# Redesigning a nanobody against a Leifsonia XRE-family regulator

This site asks a binder to do several kinds of chemistry at once: pair with the backbone of an exposed strand, cover nonpolar side chains beside a helix, and accommodate charges of both signs. The target is a Leifsonia transcriptional regulator with an XRE-family helix-turn-helix domain, and the binder is a nanobody. All structures and outcomes here are model predictions, untested by experiment.

Target sequence: MEVAMSLVARIDSPESLGRAIEQARLLRGLSQRELARMLGTDQKYVWELENGKSTVAIQRLLRASDLLGVTLLAELDEKGTDQ

Starting nanobody: QVQLQESGGGLVQAGGSLRLSCAASERTSNIKATGWFRQGPGKEREFAAAIDWSEILFYYADSVKGRFTISRDNDKNTVYLQMNSLKPDDTAVYYCAATEKEPRYFRSFIYNLDYWGQGTQVTVSS

A model of the two together, with the target as the first chain:
Amino acid sequence: MEVAMSLVARIDSPESLGRAIEQARLLRGLSQRELARMLGTDQKYVWELENGKSTVAIQRLLRASDLLGVTLLAELDEKGTDQ
Amino acid sequence: QVQLQESGGGLVQAGGSLRLSCAASERTSNIKATGWFRQGPGKEREFAAAIDWSEILFYYADSVKGRFTISRDNDKNTVYLQMNSLKPDDTAVYYCAATEKEPRYFRSFIYNLDYWGQGTQVTVSS
Repeated sequence: MEVAMSLVARIDSPESLGRAIEQARLLRGLSQRELARMLGTDQKYVWELENGKSTVAIQRLLRASDLLGVTLLAELDEKGTDQ
Repeated sequence: QVQLQESGGGLVQAGGSLRLSCAASERTSNIKATGWFRQGPGKEREFAAAIDWSEILFYYADSVKGRFTISRDNDKNTVYLQMNSLKPDDTAVYYCAATEKEPRYFRSFIYNLDYWGQGTQVTVSS
């Protein structure tokens, strides 16, 4: 029993953003090292990002979205492209 | 041991709406995700929607995306499935299911649910 499906993440915190990135990486079958290489950084940075590391700018953007009633959603493609 | 009870099924005209409820027994602190599955006449049970314990991740089968919305009420240990724009093809027995495992690998967790309800019938007429 296999159906096509979508994963949607509600982004309201650095943690939820990191969780969405982790899921998107896993959907493409990438290790943290592989994503780090594509970003030009190291695995530690990717790990921190996926665990909710953020900046003041990100925190303020999320706070403003909440105050203004903006719901941020990430829709993740189950099948990534091999490019 | 978690017991799940579905409610809210019934007969509705095409284009109509229903809201299904899945109430968990008194203790749900270890539940990490809850979802809805359905089995139409002569078909195998299929995934419809799921939500994780943090309400961050929402999963929808493409056949229901945009029409069904899953949500959770932590105060009542209840997960809801709001079904809008219903079609005759949505006719099925709808089952609530839940897991105590973190839904880390999204596809594998929907095939490894720990607890299942008894089902509620939804019939969509023309």

Numbering is sequential along each chain, not by an antibody scheme. Residues belong to the nanobody unless marked as the target's. Initially, CDR2 and the adjoining framework run along the target's strand, while CDR3 reaches its N-terminus and helix. Each candidate is compared with the parent sequence, the best design so far.

## Candidate 1

Relative to the parent sequence, changing Phe58 to Thr, Tyr105 to Arg and Ile110 to Leu is predicted to leave binding about the same. In CDR2, Phe58 lies against target Val8 and pairs with its backbone, whereas Thr only grazes the strand. In CDR3, Arg105 loosens the contact with target Leu26, and Leu110 still meets target Met5. The nanobody shifts, and new contacts from Lys65 and Phe106 may offset the losses. The parent stays.

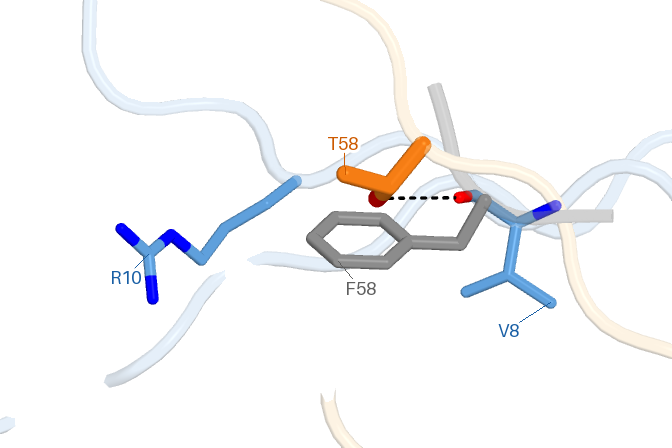
Phe58 to Thr near target Val8 and Arg10, with the old side chain gray, the new one orange and target residues blue. Dashes in these pictures mark polar contacts in a single prediction; a bond that most other predictions lack is treated as absent in the text.

## Candidate 2

The short version for Tyr59 to Arg and Pro103 to Ala: worse predicted binding. Tyr59 rests on target Leu7, while Pro103 in CDR3 just brushes target Arg19. The new complex cannot be placed reliably. A charge beside leucine is a plausible cost, as is a more flexible CDR3.

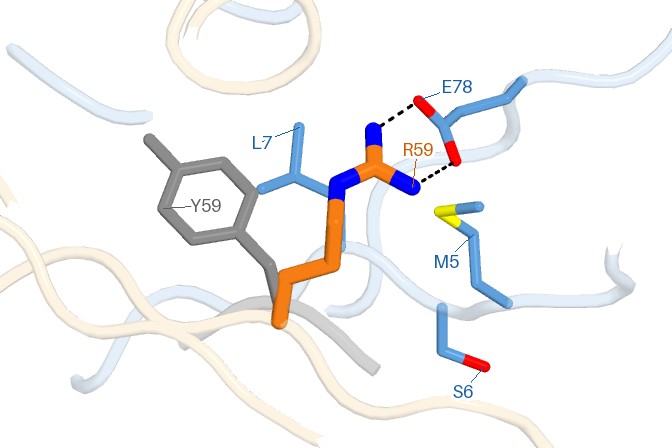
Tyr59 to Arg near target Met5, Ser6, Leu7 and Glu78.

## Candidate 3

Changing Ile56 to Tyr and Phe106 to Leu is predicted to give an equivalent binder. Ile56 pairs with the backbone of target Arg10 and contacts target Ser16 and Arg19; Tyr retains only a light touch on that Arg10. Leu106 preserves the nonpolar contact with target Met5. The contacts do not explain why the losses cost so little, and neither change is kept.

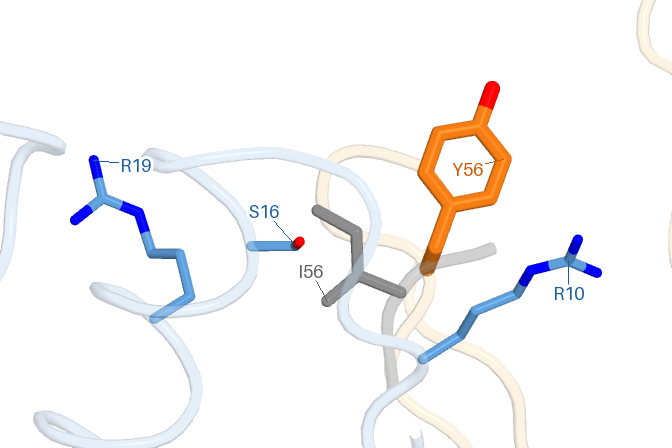
Ile56 to Tyr near target Arg10, Ser16 and Arg19.

## Candidate 4

Logged for Asp52 to Tyr and Phe106 to His: expected to be looser than the parent sequence. Tyr cannot reproduce the salt bridge from Asp52 in CDR2 to target Arg19, and His offers target Met5 a more polar neighbor. Either could matter, but the modelled arrangement is too uncertain to say.

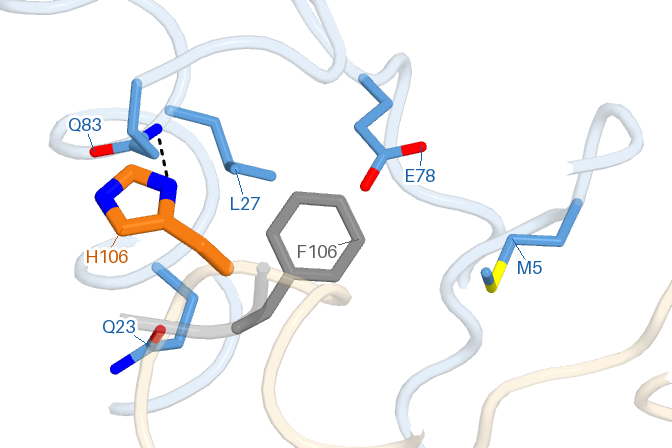
Phe106 to His near target Met5, Gln23, Leu27 and Glu78.

## Candidate 5

With Phe58 to Met, Glu100 to Val and Arg107 to Thr, the predicted grip is about the same. Thr107 still touches target Glu78 but gives up arginine's salt bridges to target Glu2 and Glu78. Position 100 has no lasting contact either way. The strand pairing slides, so Met58 bonds to target Arg10 instead of Val8, and Asp52 loses its salt bridge. Those ion pairs appear dispensable in this shifted arrangement. The parent stands.

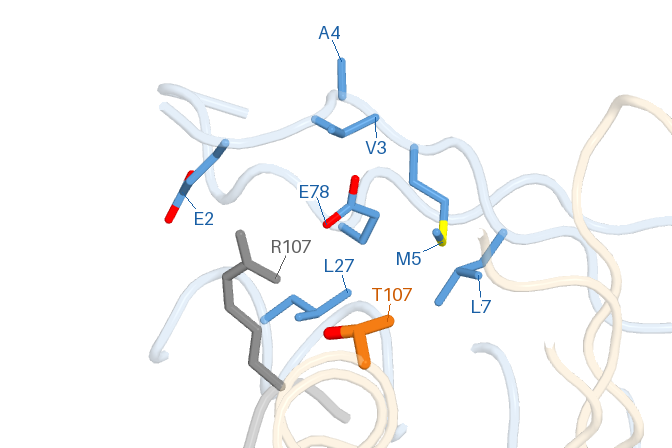
Arg107 to Thr near target Glu2, Met5 and Glu78.

## Candidate 6

Relative to the parent sequence, changing Leu57 to Lys and Phe58 to His is predicted to weaken binding. Leu57 nestles between strand and helix, against target Leu7, Ala9, Arg19 and Gln23. No dependable complex emerges. Lys would bring a positive charge into a partly nonpolar space beside an arginine, though His58 may also contribute.

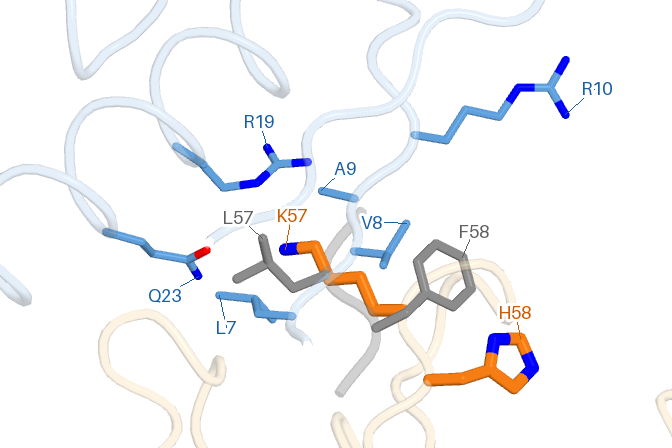
Leu57 to Lys and Phe58 to His near target Leu7, Val8, Ala9 and Arg19.

## Candidate 7

The short version for Glu55 to Gly and Phe106 to Ile: likely no change in predicted binding. Glu55 in CDR2 has no persistent contact to lose, and Ile keeps the neighbor of target Met5 nonpolar. The docking is uncertain, however, so this is weak evidence of tolerance, and the parent remains.

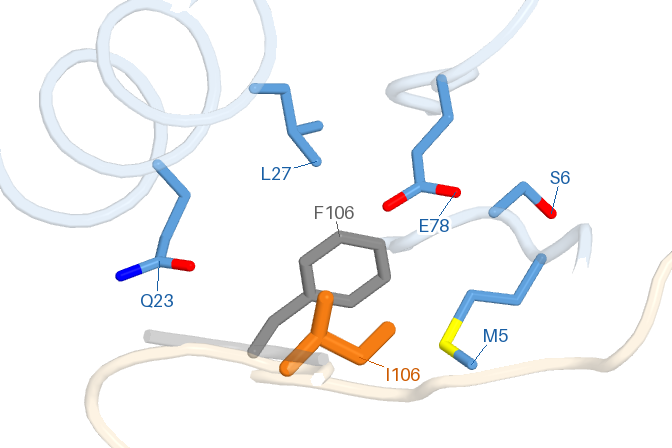
Phe106 to Ile near target Met5, Gln23 and Leu27.

## Candidate 8

Changing Leu57 to Ile and Phe106 to Arg is predicted to make a poorer binder. Ile branches closer to the backbone and may fit differently against target Leu7 and Ala9, while Arg puts a charge where Phe meets target Met5. Without a trustworthy structure, both explanations remain tentative.

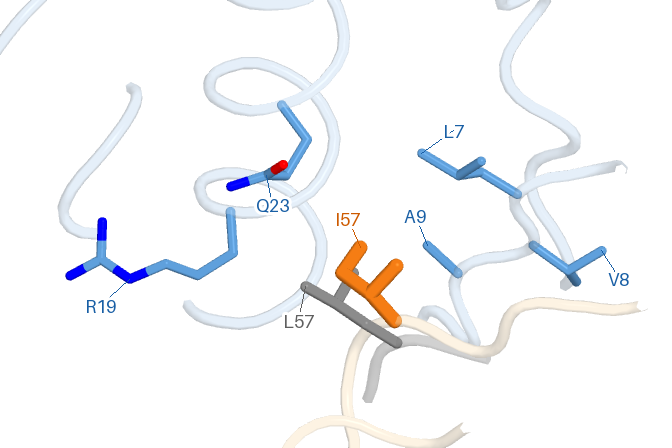
Leu57 to Ile near target Leu7, Ala9, Arg19 and Gln23.

## Candidate 9

Logged for Phe106 to Trp and Arg107 to Lys: expected to be on par with the parent sequence. The changes conserve an aromatic ring, originally by target Met5, and a positive charge, originally by target Glu2 and Glu78. Whether those contacts survive is unclear because the placement is unreliable. Neither change carries forward.

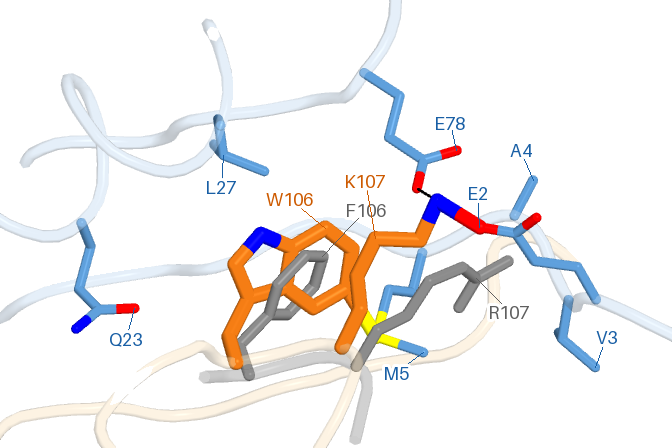
Phe106 to Trp and Arg107 to Lys near target Glu2, Met5 and Glu78.

## Candidate 10

With Ile56 to Gln and Leu57 to Phe, the nanobody is predicted to grip the target better. Gln56 keeps the backbone pairing and adds hydrogen bonds to target Arg19 and the backbones of target Arg10 and Ser16. Phe57 retains leucine's contacts and also reaches target Ala20. An amide in the polar spot and a larger ring between strand and helix plausibly both help. This becomes the parent sequence.

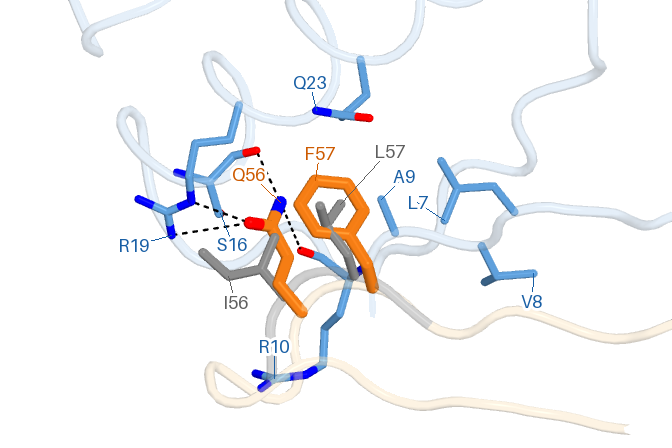
Ile56 to Gln and Leu57 to Phe near target Leu7, Ala9, Arg10, Ser16 and Arg19.

## Candidate 11

Relative to the parent sequence, changing Gln56 to Leu and Phe58 to Met is expected to weaken binding. Leu cannot make the amide's hydrogen bonds around target Arg10, Ser16 and Arg19, a reasonable explanation. The complex is poorly defined, so the effect of Met beside target Val8 is unknown.

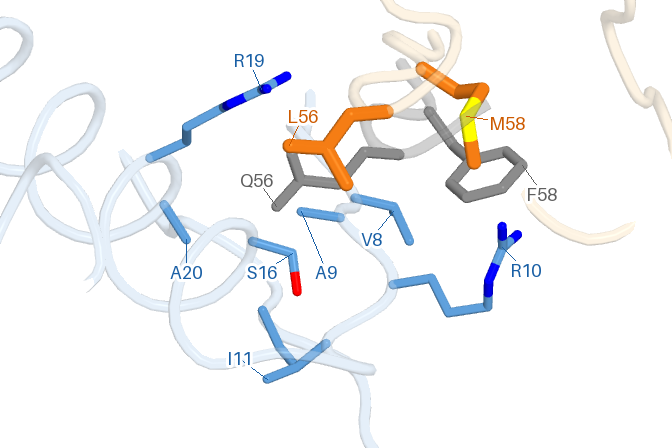
Gln56 to Leu and Phe58 to Met near target Val8, Arg10, Ser16 and Arg19.

## Candidate 12

The short version for Phe57 to Leu, Tyr105 to Glu and Phe106 to Leu: worse predicted binding. Three rings disappear: one that reaches target Ala20, one on target Leu26, and one now spanning target Met5, Leu7 and Leu27. Reduced nonpolar coverage or the new negative charge could be responsible, but no reliable structure distinguishes them.

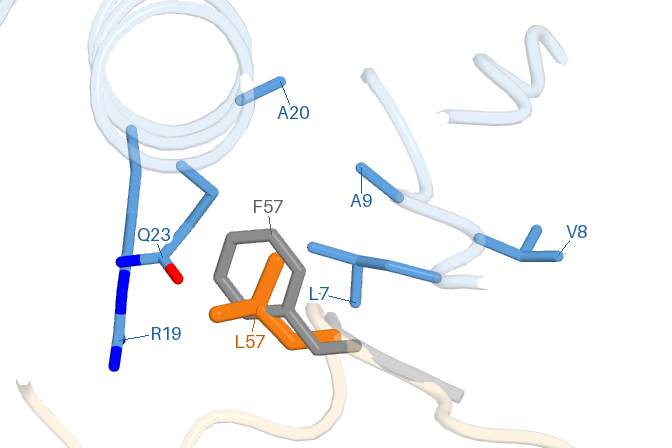
Phe57 to Leu near target Leu7, Ala9, Arg19, Ala20 and Gln23.

## Candidate 13

Changing Phe58 to Tyr and Tyr111 to Phe is predicted to give an equivalent binder. Tyr58 holds target Val8 just as Phe does, so its hydroxyl seems to add little. Position 111 in CDR3 goes from no stable contact to skimming target Met1. The parent is retained.

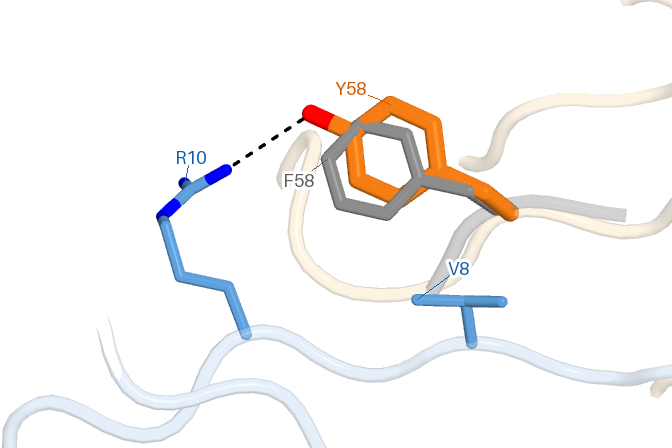
Phe58 to Tyr near target Val8 and Arg10.

## Candidate 14

Logged for Phe58 to Met and Tyr59 to Met: expected to be much tighter than the parent sequence. Both keep their partners, target Val8 and Leu7 respectively, and the backbone pairing holds. Phe106 gains a backbone hydrogen bond to target Gln23 but leaves target Met5 and Leu27, and Asp62 loses its bond to target Ser6.

These contacts hardly explain so large a gain. Flexible methionines may settle against the strand better than rings, although Met58 brings no gain alongside other changes in candidates 5 and 11. Both join the parent sequence.

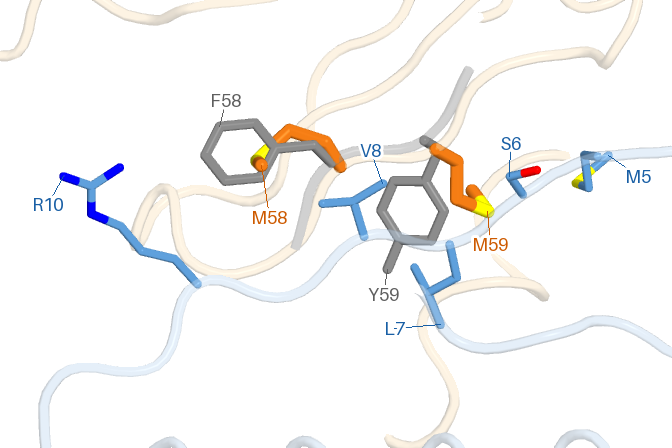
Phe58 to Met and Tyr59 to Met near target Met5, Leu7 and Val8.

## Candidate 15

With Phe106 to Gln and Tyr111 to Arg, the predicted grip is worse. Gln106 keeps the backbone bond to target Gln23 and leans on that residue, but abandons target Leu7. Arg111 gains a salt bridge to target Glu2, while Arg104 loses one to target Glu22. With one ion pair traded for another, the lost nonpolar contact is a plausible cause.

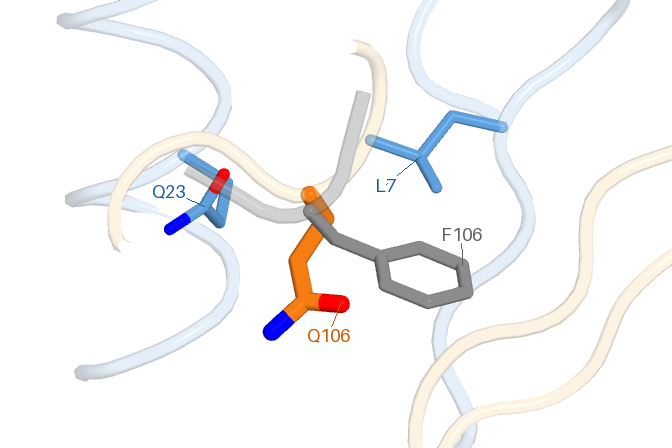
Phe106 to Gln near target Leu7 and Gln23.

## Candidate 16

Relative to the parent sequence, changing Tyr105 to Arg, Phe106 to Met and Arg107 to Pro is predicted to improve binding. Arg105 stays on target Leu26 and takes over the salt bridge to target Glu78. Pro107 gives up arginine's ion pairs but covers target Met5 and Leu27, the latter previously touched by Tyr105. Met106 contacts target Leu7 and Gln23 and keeps the backbone bond. The gain may come from this exchange of roles, since Arg105 gives no advantage in candidate 1's setting. All three are kept.

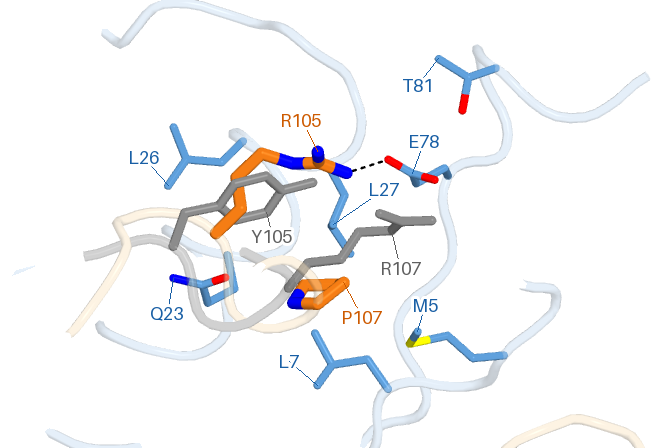
Arg107 to Pro and Tyr105 to Arg near target Met5, Leu26, Leu27 and Glu78.

## What the target wants from a binder

Candidate 16 is the best design overall, predicted to bind far better than the start, with a confidently modelled interface.

Final nanobody: QVQLQESGGGLVQAGGSLRLSCAASERTSNIKATGWFRQGPGKEREFAAAIDWSEQFMMYADSVKGRFTISRDNDKNTVYLQMNSLKPDDTAVYYCAATEKEPRRMPSFIYNLDYWGQGTQVTVSS

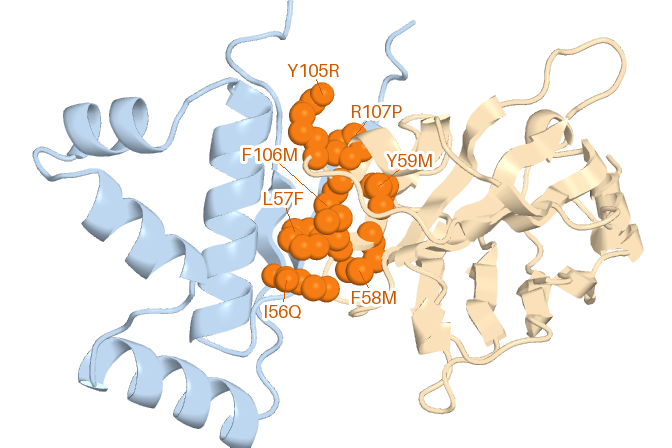
The final complex, with the target pale blue, the nanobody pale orange and side chains that differ from the start as orange spheres.

The predictions favor backbone pairing from positions 56, 58, 60 and 62 to the target's strand, with side chains matched to each neighborhood. That means a hydrogen-bonding Gln56 by target Ser16 and Arg19, a large nonpolar Phe57 between strand and helix, and flexible Met58 and Met59 on target Val8 and Leu7.

In CDR3 they favor nonpolar Met106, Pro107 and Ile110 over target Leu7, Leu27 and Met5. Around this patch, Arg104, Arg105 and framework Lys65 pair with target Glu22, Glu78 and Glu75, respectively.

The models argue against positive charge at 57 or 59, polar or charged side chains at 106, and replacing Gln56 with Leu. Because every candidate combines changes, these preferences are inferences from combinations rather than isolated effects.